Client: The target is a bacterial phosphotriesterase: MNDFKFWGWDKKPRTMLRFIKPGDIFCVKLNDKKYIFGRIISKIFFGRVAEIFNYVSSTPEIEVEYIDSSKRMFAPIVLDSYTLFDRKFEKEADWRIIGHQNDYIPTDVDDVYFTFGEGAYCKKVDIWDNKTLISESEAKKLPKLAPQCDFDVKQLLKEYIKLE

The starting minibinder has 79 residues: MKEYTEVKGKVLVRGYLLEVILKSIDKNKIRYTISLIKGDSISDKLEDKIKDIIFKIILKSKEPLEIILNEILKELEKL

Structure prediction before any mutation:
């Protein structure tokens, strides 16, 4: 049931926000010798929930065996898909959709939530964009819905890989 | 890491209460985050408009971070 289609790094340096979908496989160029990979898990408001695999390559290519939710580098995050994939103004896009998994069904996602809002409007959102009211004390135990840009992700990556 | 300055403000956009946060890293790099304070969700079309406005203002401006934020809030309020 894992049916992948890869078009690689060079074919689609930009993907418009509305065409980014669950099961899309992306690649991030960290430098001339290091690439990492992830999968779009779902769309929620203001961003895409994504996972990054615990795999570093010298090329913008990944074998299917490494596309595995049990091998996440860290817990799923929300990406600012506009600034990462859809931007027209960057000369060279470091974040690219390089493939797609057909009939993708997310796994290892039942405990993934992000929080937003304040006071009486404080809520959590799951990967399916379902919102539930929660107290602020409950929200402190969950990650905030803060879509991550290139800088934010690269700061997080410093805890897991050496960047130069 | 280098220290950074952060400014934030709230704005009502088509009935949604949003918070815009700007962070300046190394004086020449400005990042933003948008949070929904009151409301359930926004459409992709509105999200794209909001982000396009913010990005264009950040790209063009040489002003202090607070001035950039105020310009962003003013333009978003017009939507």
């Amino acid at each position: 049931m894992n049916d992948f289609k890869f078009w690689g790094w060079d074919k689609k340096p930009r993907t418009m926000l509305r065409f980014i979908k669950p099961g899309d496989i992306f690649c991030v160029k960290l430098n001339d010798k290091k690439y990492i990979f992830g999968r779009i898990i779902s769309k929620i408001f203001f961003g895409r929930v994504a996972e990054i695999f615990n795999y570093v390559s010298s090329t913008p290519e990944i074998e299917v065996e490494y596309i595995d939710s049990s091998k996440r580098m860290f817990a799923p995050i929300v990406l600012d898909s506009y600034t990462l994939f859809d931007r027209k103004f960057e000369k060279e896009a470091d974040w690219r959709i390089i493939g797609h998994q057909n009939d993708y069904i997310p796994t290892d996602v039942d405990d993934v939530y992000f929080t937003f809002g304040e006071g009486a409007y404080c809520k959590k959102v799951d990967i399916w964009d379902n919102k539930t009211l929660i107290s602020e004390s409950e929200a402190k135990k969950l990650p905030k819905l803060a879509p991550q840009c290139d800088f934010d992700v690269k700061q997080l990556l410093k805890e897991y890989i050496k960047l130069e | 890491m280098k220290e950074y300055t952060e400014v934030k403000g709230k704005v009502l956009v088509r009935g949604y209460l949003l918070e815009v946060i700007l962070k300046s890293i190394d004086k020449n790099k400005i990042r933003y985050t948008i949070s929904l304070i009151k409301g359930d969700s926004i459409s992709d079309k509105l999200e794209d408009k909001i982000k396009d406005i913010i990005f264009k203002i950040i790209l063009k401006s040489k002003e202090p971070l607070e001035i950039i934020l105020n310009e962003i809030l003013k333009e978003l309020e017009k939507l």

What does the site look like?

Consultant: The binder's third strand lies against target F45, F46 and F116, and its first helix covers target Y82 and F89. Charged target residues, including K43, D80, E118, K123 and D152, border these aromatic patches. All structures here are modelled, and the effects on binding are predicted from them rather than measured.

Client: What does D48I+F55Q do to the binder?

Consultant: It is predicted to be beneficial, so this mutant becomes the parent, the design that later substitutions build on. Both positions are in the first helix. D48 sits near another acid, target D86, whereas I48 rests against target L17 and Y82. Q55 keeps the phenylalanine's contact with target F89 but gives up Y82 and R87. Trading repulsion for hydrophobic contact may explain the gain, though neither substitution is tested alone.

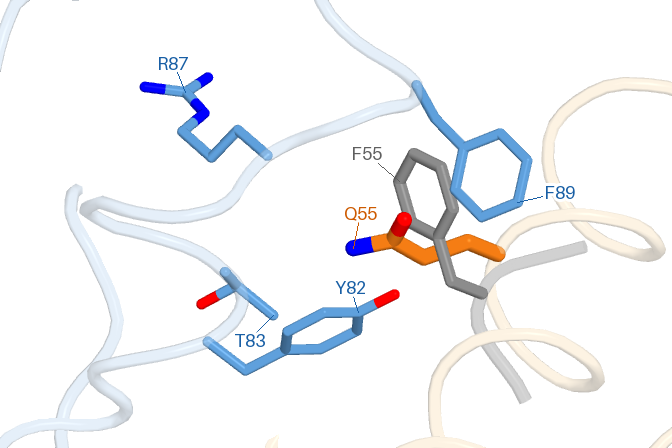
F55Q beside target Y82, R87 and F89, with the old side chain gray, the new one orange and target residues blue. Here and below, any dashes link polar atoms that lie close in one sampled model; a bond that most other predictions lack is treated as absent in the text.

Client: What about I34L+S41D?

Consultant: It is predicted to be neutral, and the parent stays. In the third strand, leucine meets target F46 as isoleucine does. Loop residue S41 only grazes target F45, while D41 forms a salt bridge with target K131 but approaches target D129, so attraction and repulsion may cancel.

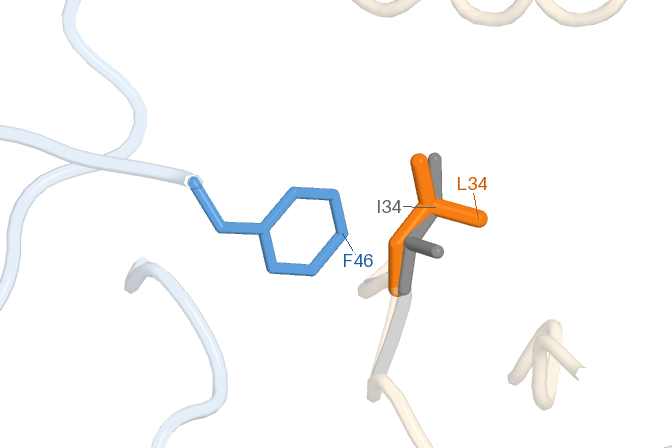
I34L beside target F46.

Client: And K10R+S41D+D44E?

Consultant: The modelled interface improves, and all three are carried forward. R10, in the first strand, preserves the salt bridge to target E118, and D41 again has mixed neighbours. In the first helix, E44 retains target L17 and K43 and adds a salt bridge to target R48. Glutamate's longer reach is a plausible contributor, but its effect is not isolated.

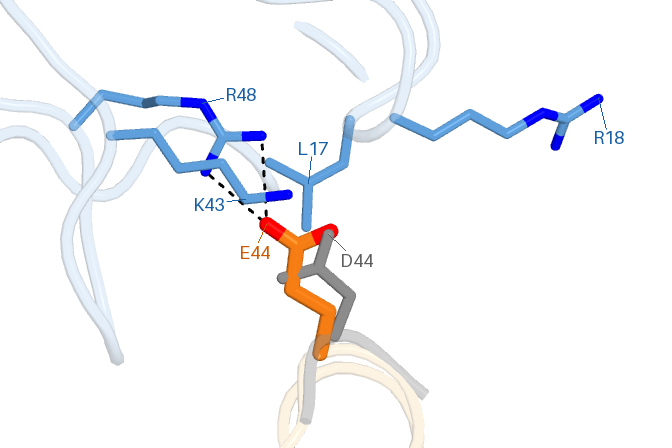
D44E among target L17, R18, K43 and R48.

Client: How does K51Y+L59I fare?

Consultant: It is predicted to bind far worse and is dropped. Both sit in the first helix. Tyrosine keeps the contact with target Y82 but loses lysine's packing and salt bridge with target D80, while position 59 touches target F89 either way. Leaving D80 without its positive partner seems the likelier cost.

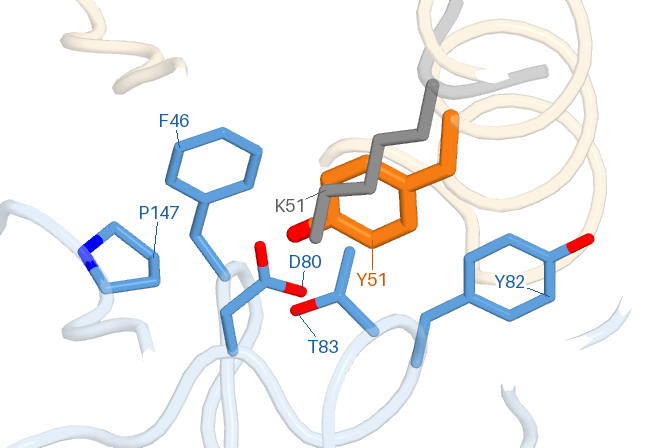
K51Y near target F46, D80 and Y82.

Client: What happens with Y32L+D40F?

Consultant: The pair is expected to hurt, so the parent stands. In the third strand, leucine lacks the tyrosine's contact with target T83. Loop residue D40 lies against target F45 and F116 and pairs with target K123, whereas F40 merely brushes that lysine. Either loss could matter, and nearby aromatic rings do not guarantee a place for another.

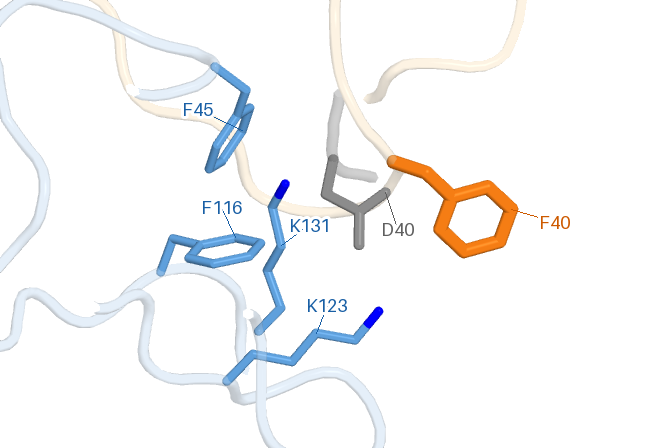
D40F near target F45, F116, K123 and K131.

Client: And I42V+K51F?

Consultant: This mutant is less likely to bind, by the model, and is set aside. Loop residue V42 keeps target F46 and adds F45. F51 touches target F46 and P147 as well as D80 and Y82, but cannot form a salt bridge. The wider packing may not repay the lost charge pair, although the valine could share the blame.

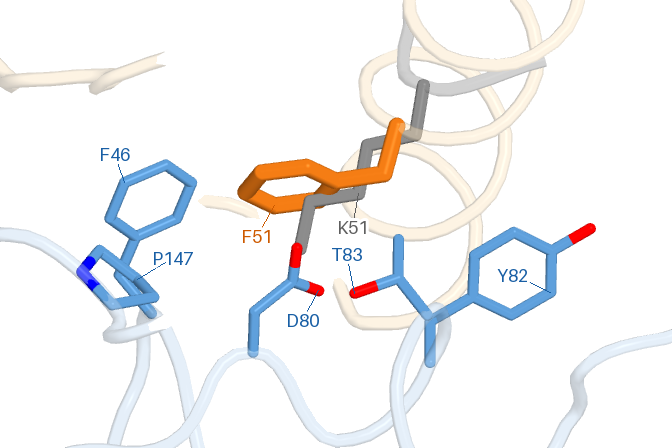
K51F among target F46, D80, Y82 and P147.

Client: What do you make of K23R+I37T?

Consultant: The modelled interface is about as good as before, and neither is adopted. In the second strand, arginine keeps lysine's salt bridge to target D152 but loses its contact with target F151. In the third, T37 still lies against target E118 and adds a hydrogen bond between their backbones. These small changes may offset each other.

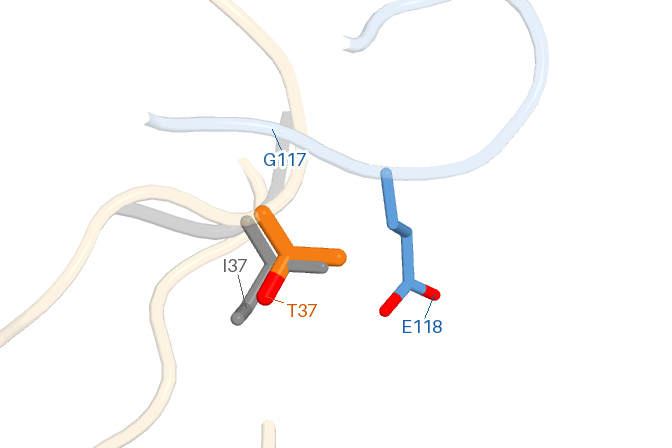
I37T beside target G117 and E118.

Client: How about I25V+L36Y+D41H?

Consultant: It is predicted to be deleterious, leaving the parent unchanged. Loop position 25 still touches target F151. In the third strand, Y36 keeps target F45 and the backbone hydrogen bond to G117, and adds target F46 and F116. However, H41 gives up the salt bridge to target K131, and binder D40 and E47 lose target F45 and F46 respectively. The bulkier tyrosine may displace its neighbours, but the effects cannot be separated.

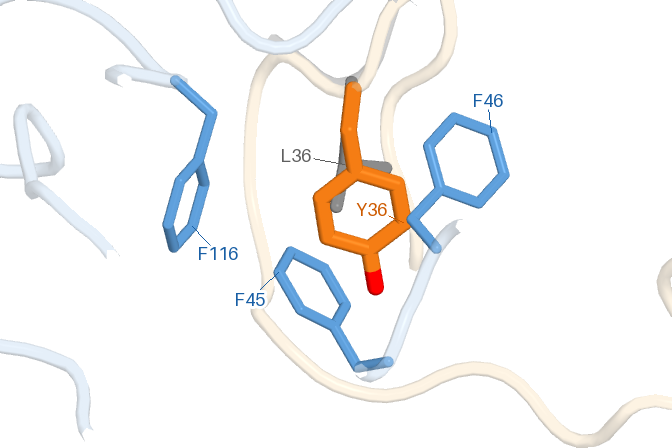
L36Y beside target F45, F46 and F116.

Client: What does R10Q+I34G do?

Consultant: The modelled interface deteriorates, so both are discarded. Q10 loses the salt bridge to target E118 and finds no lasting partner. Glycine has no side chain to cover target F46 as isoleucine does, and it generally destabilizes strands. Binder D41 also parts from target K131.

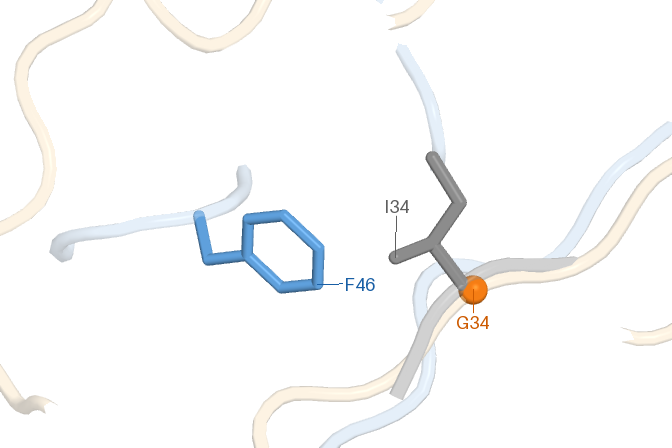
I34G beside target F46.

Client: And I34Q+D52Q?

Consultant: It is predicted to bind worse, and the parent remains. Q34 still touches target F46, but a polar amide probably suits that ring less than isoleucine or leucine does. In the first helix, Q52 keeps the hydrogen bond to target Y82 without aspartate's packing against it. Binder T33 also loses target A146.

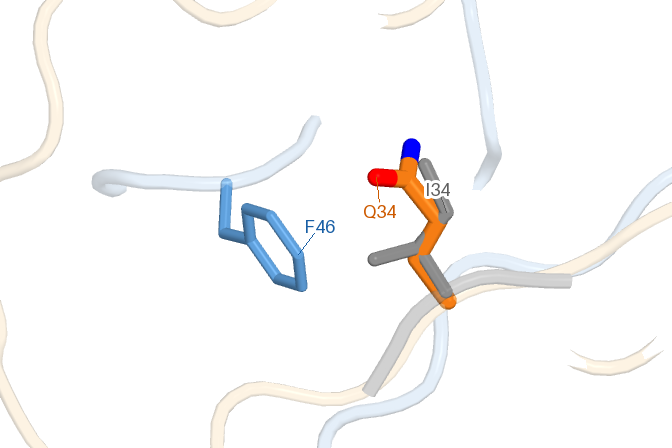
I34Q beside target F46.

Client: What about E44R+I48A?

Consultant: These are expected to hurt and are not kept. R44 still touches target L17, but replaces the salt bridges to target K43 and R48 with a positive charge near K43. A48 reaches target Y82 but no longer L17. Charge reversal and reduced packing could both contribute, despite a new salt bridge from binder D52 to target R87.

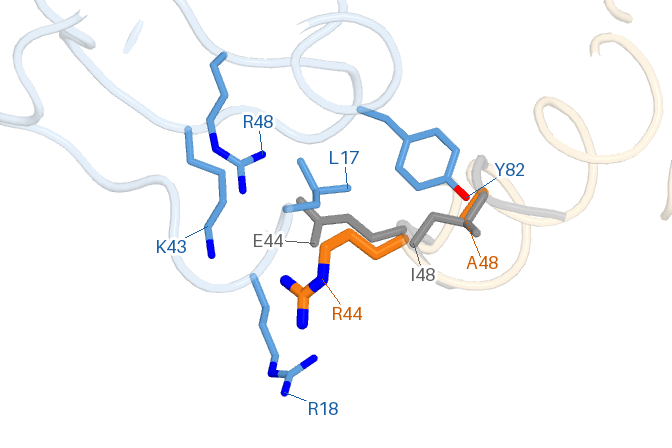
E44R+I48A near target L17, K43, R48 and Y82.

Client: How does K51Y+Q55Y compare with the parent?

Consultant: It is predicted to be strongly deleterious and is rejected. Y55 contacts target F89 as glutamine does, while Y51 again keeps target Y82 and loses D80. Every mutant with an aromatic residue at 51 loses that salt bridge and fares worse, which suggests the lysine matters, though each carries a second substitution.

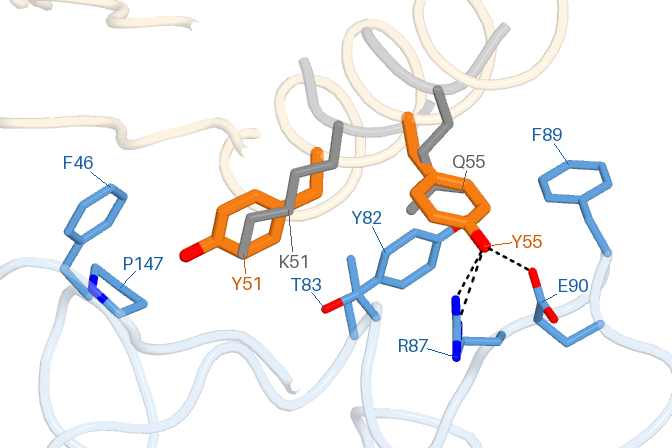
K51Y+Q55Y near target F46, Y82, R87 and F89.

Client: And R10P+K23H+L36Y?

Consultant: By the model, it is far less likely to bind, so the parent stays. In the parent, these strand positions pair with target E118, pair with target D152 and lie against target F45, respectively. The mutant cannot be placed reliably on the target, so there are no new contacts to interpret. Proline may disrupt the first strand, and removing two positive charges could add to the cost.

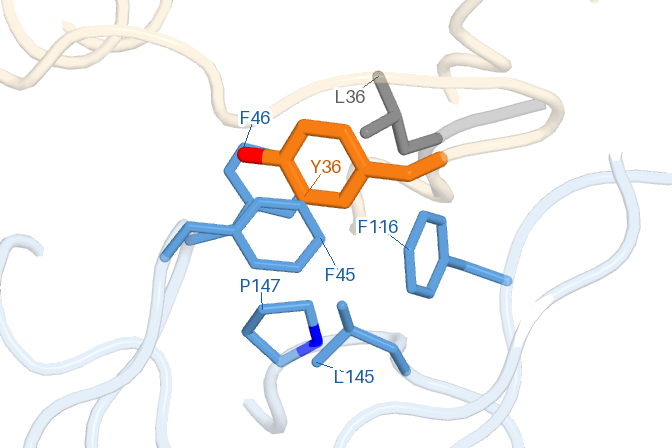
L36Y, overlaid on the parent's pose, near target F45, F46 and F116.

Client: What happens with I25K+I68Q?

Consultant: It is predicted to bind better and becomes the parent. K25 lies against target F151 as isoleucine does, and position 68, in the second helix, has no persistent target contact before or after. Elsewhere, binder M1 gains a backbone hydrogen bond to target Q155, binder E3 meets target K158, and binder R31 meets target F89. The substituted residues' own contacts do not explain the gain, which may be indirect.

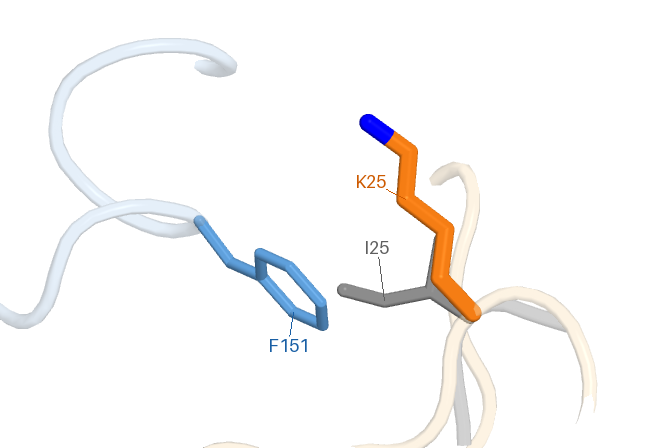
I25K beside target F151.

Client: What about I37V+I42V?

Consultant: The modelled interface deteriorates, and neither is retained. V37 still touches target E118 but loses the backbone hydrogen bond the current parent makes to it, while V42 keeps target F46. Binder R31 and Y32 also lose target F89. Both mutants containing I42V fare worse, so isoleucine may fit that loop better, though this is never tested alone.

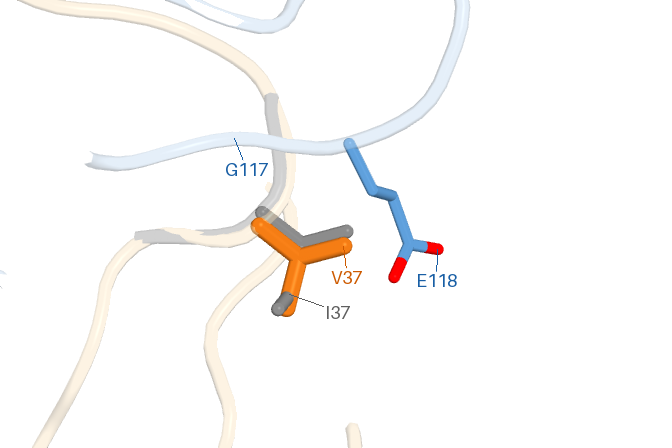
I37V beside target G117 and E118.

Client: Which design comes out best?

Consultant: The one carrying K10R+I25K+S41D+D44E+D48I+F55Q+I68Q. It is predicted to bind far better than the start, with a confidently modelled interface. Its sequence is: MKEYTEVKGRVLVRGYLLEVILKSKDKNKIRYTISLIKGDDISEKLEIKIKDIIQKIILKSKEPLEIQLNEILKELEKL

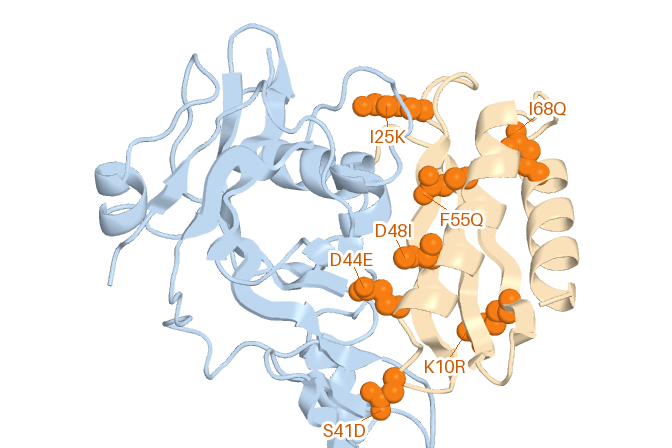
The final complex, with the target pale blue, the binder pale orange and side chains that differ from the start as orange spheres.

Client: So what does this target want from a binder?

Consultant: The predictions favor aliphatic side chains on the target's aromatic patches: binder I34 (or leucine) and I42 on F46, L36 on F45 and F116, and I48 on Y82 and neighbouring L17. Backbone hydrogen bonds tie the third strand to target G117 and E118, and binder D52 hydrogen-bonds to target Y82.

Around these, they favor complementary charges, most consistently binder K51 against target D80. Binder R10 and K23 face target E118 and D152, while acidic binder D40 faces target K123 and E44 faces target K43 and R48. Because the substitutions come in groups, each preference is an inference. The predictions argue against aromatics at binder 36, 40 or 51, glycine or a polar residue at 34, proline at 10, a positive charge at 44 and an acid at 48.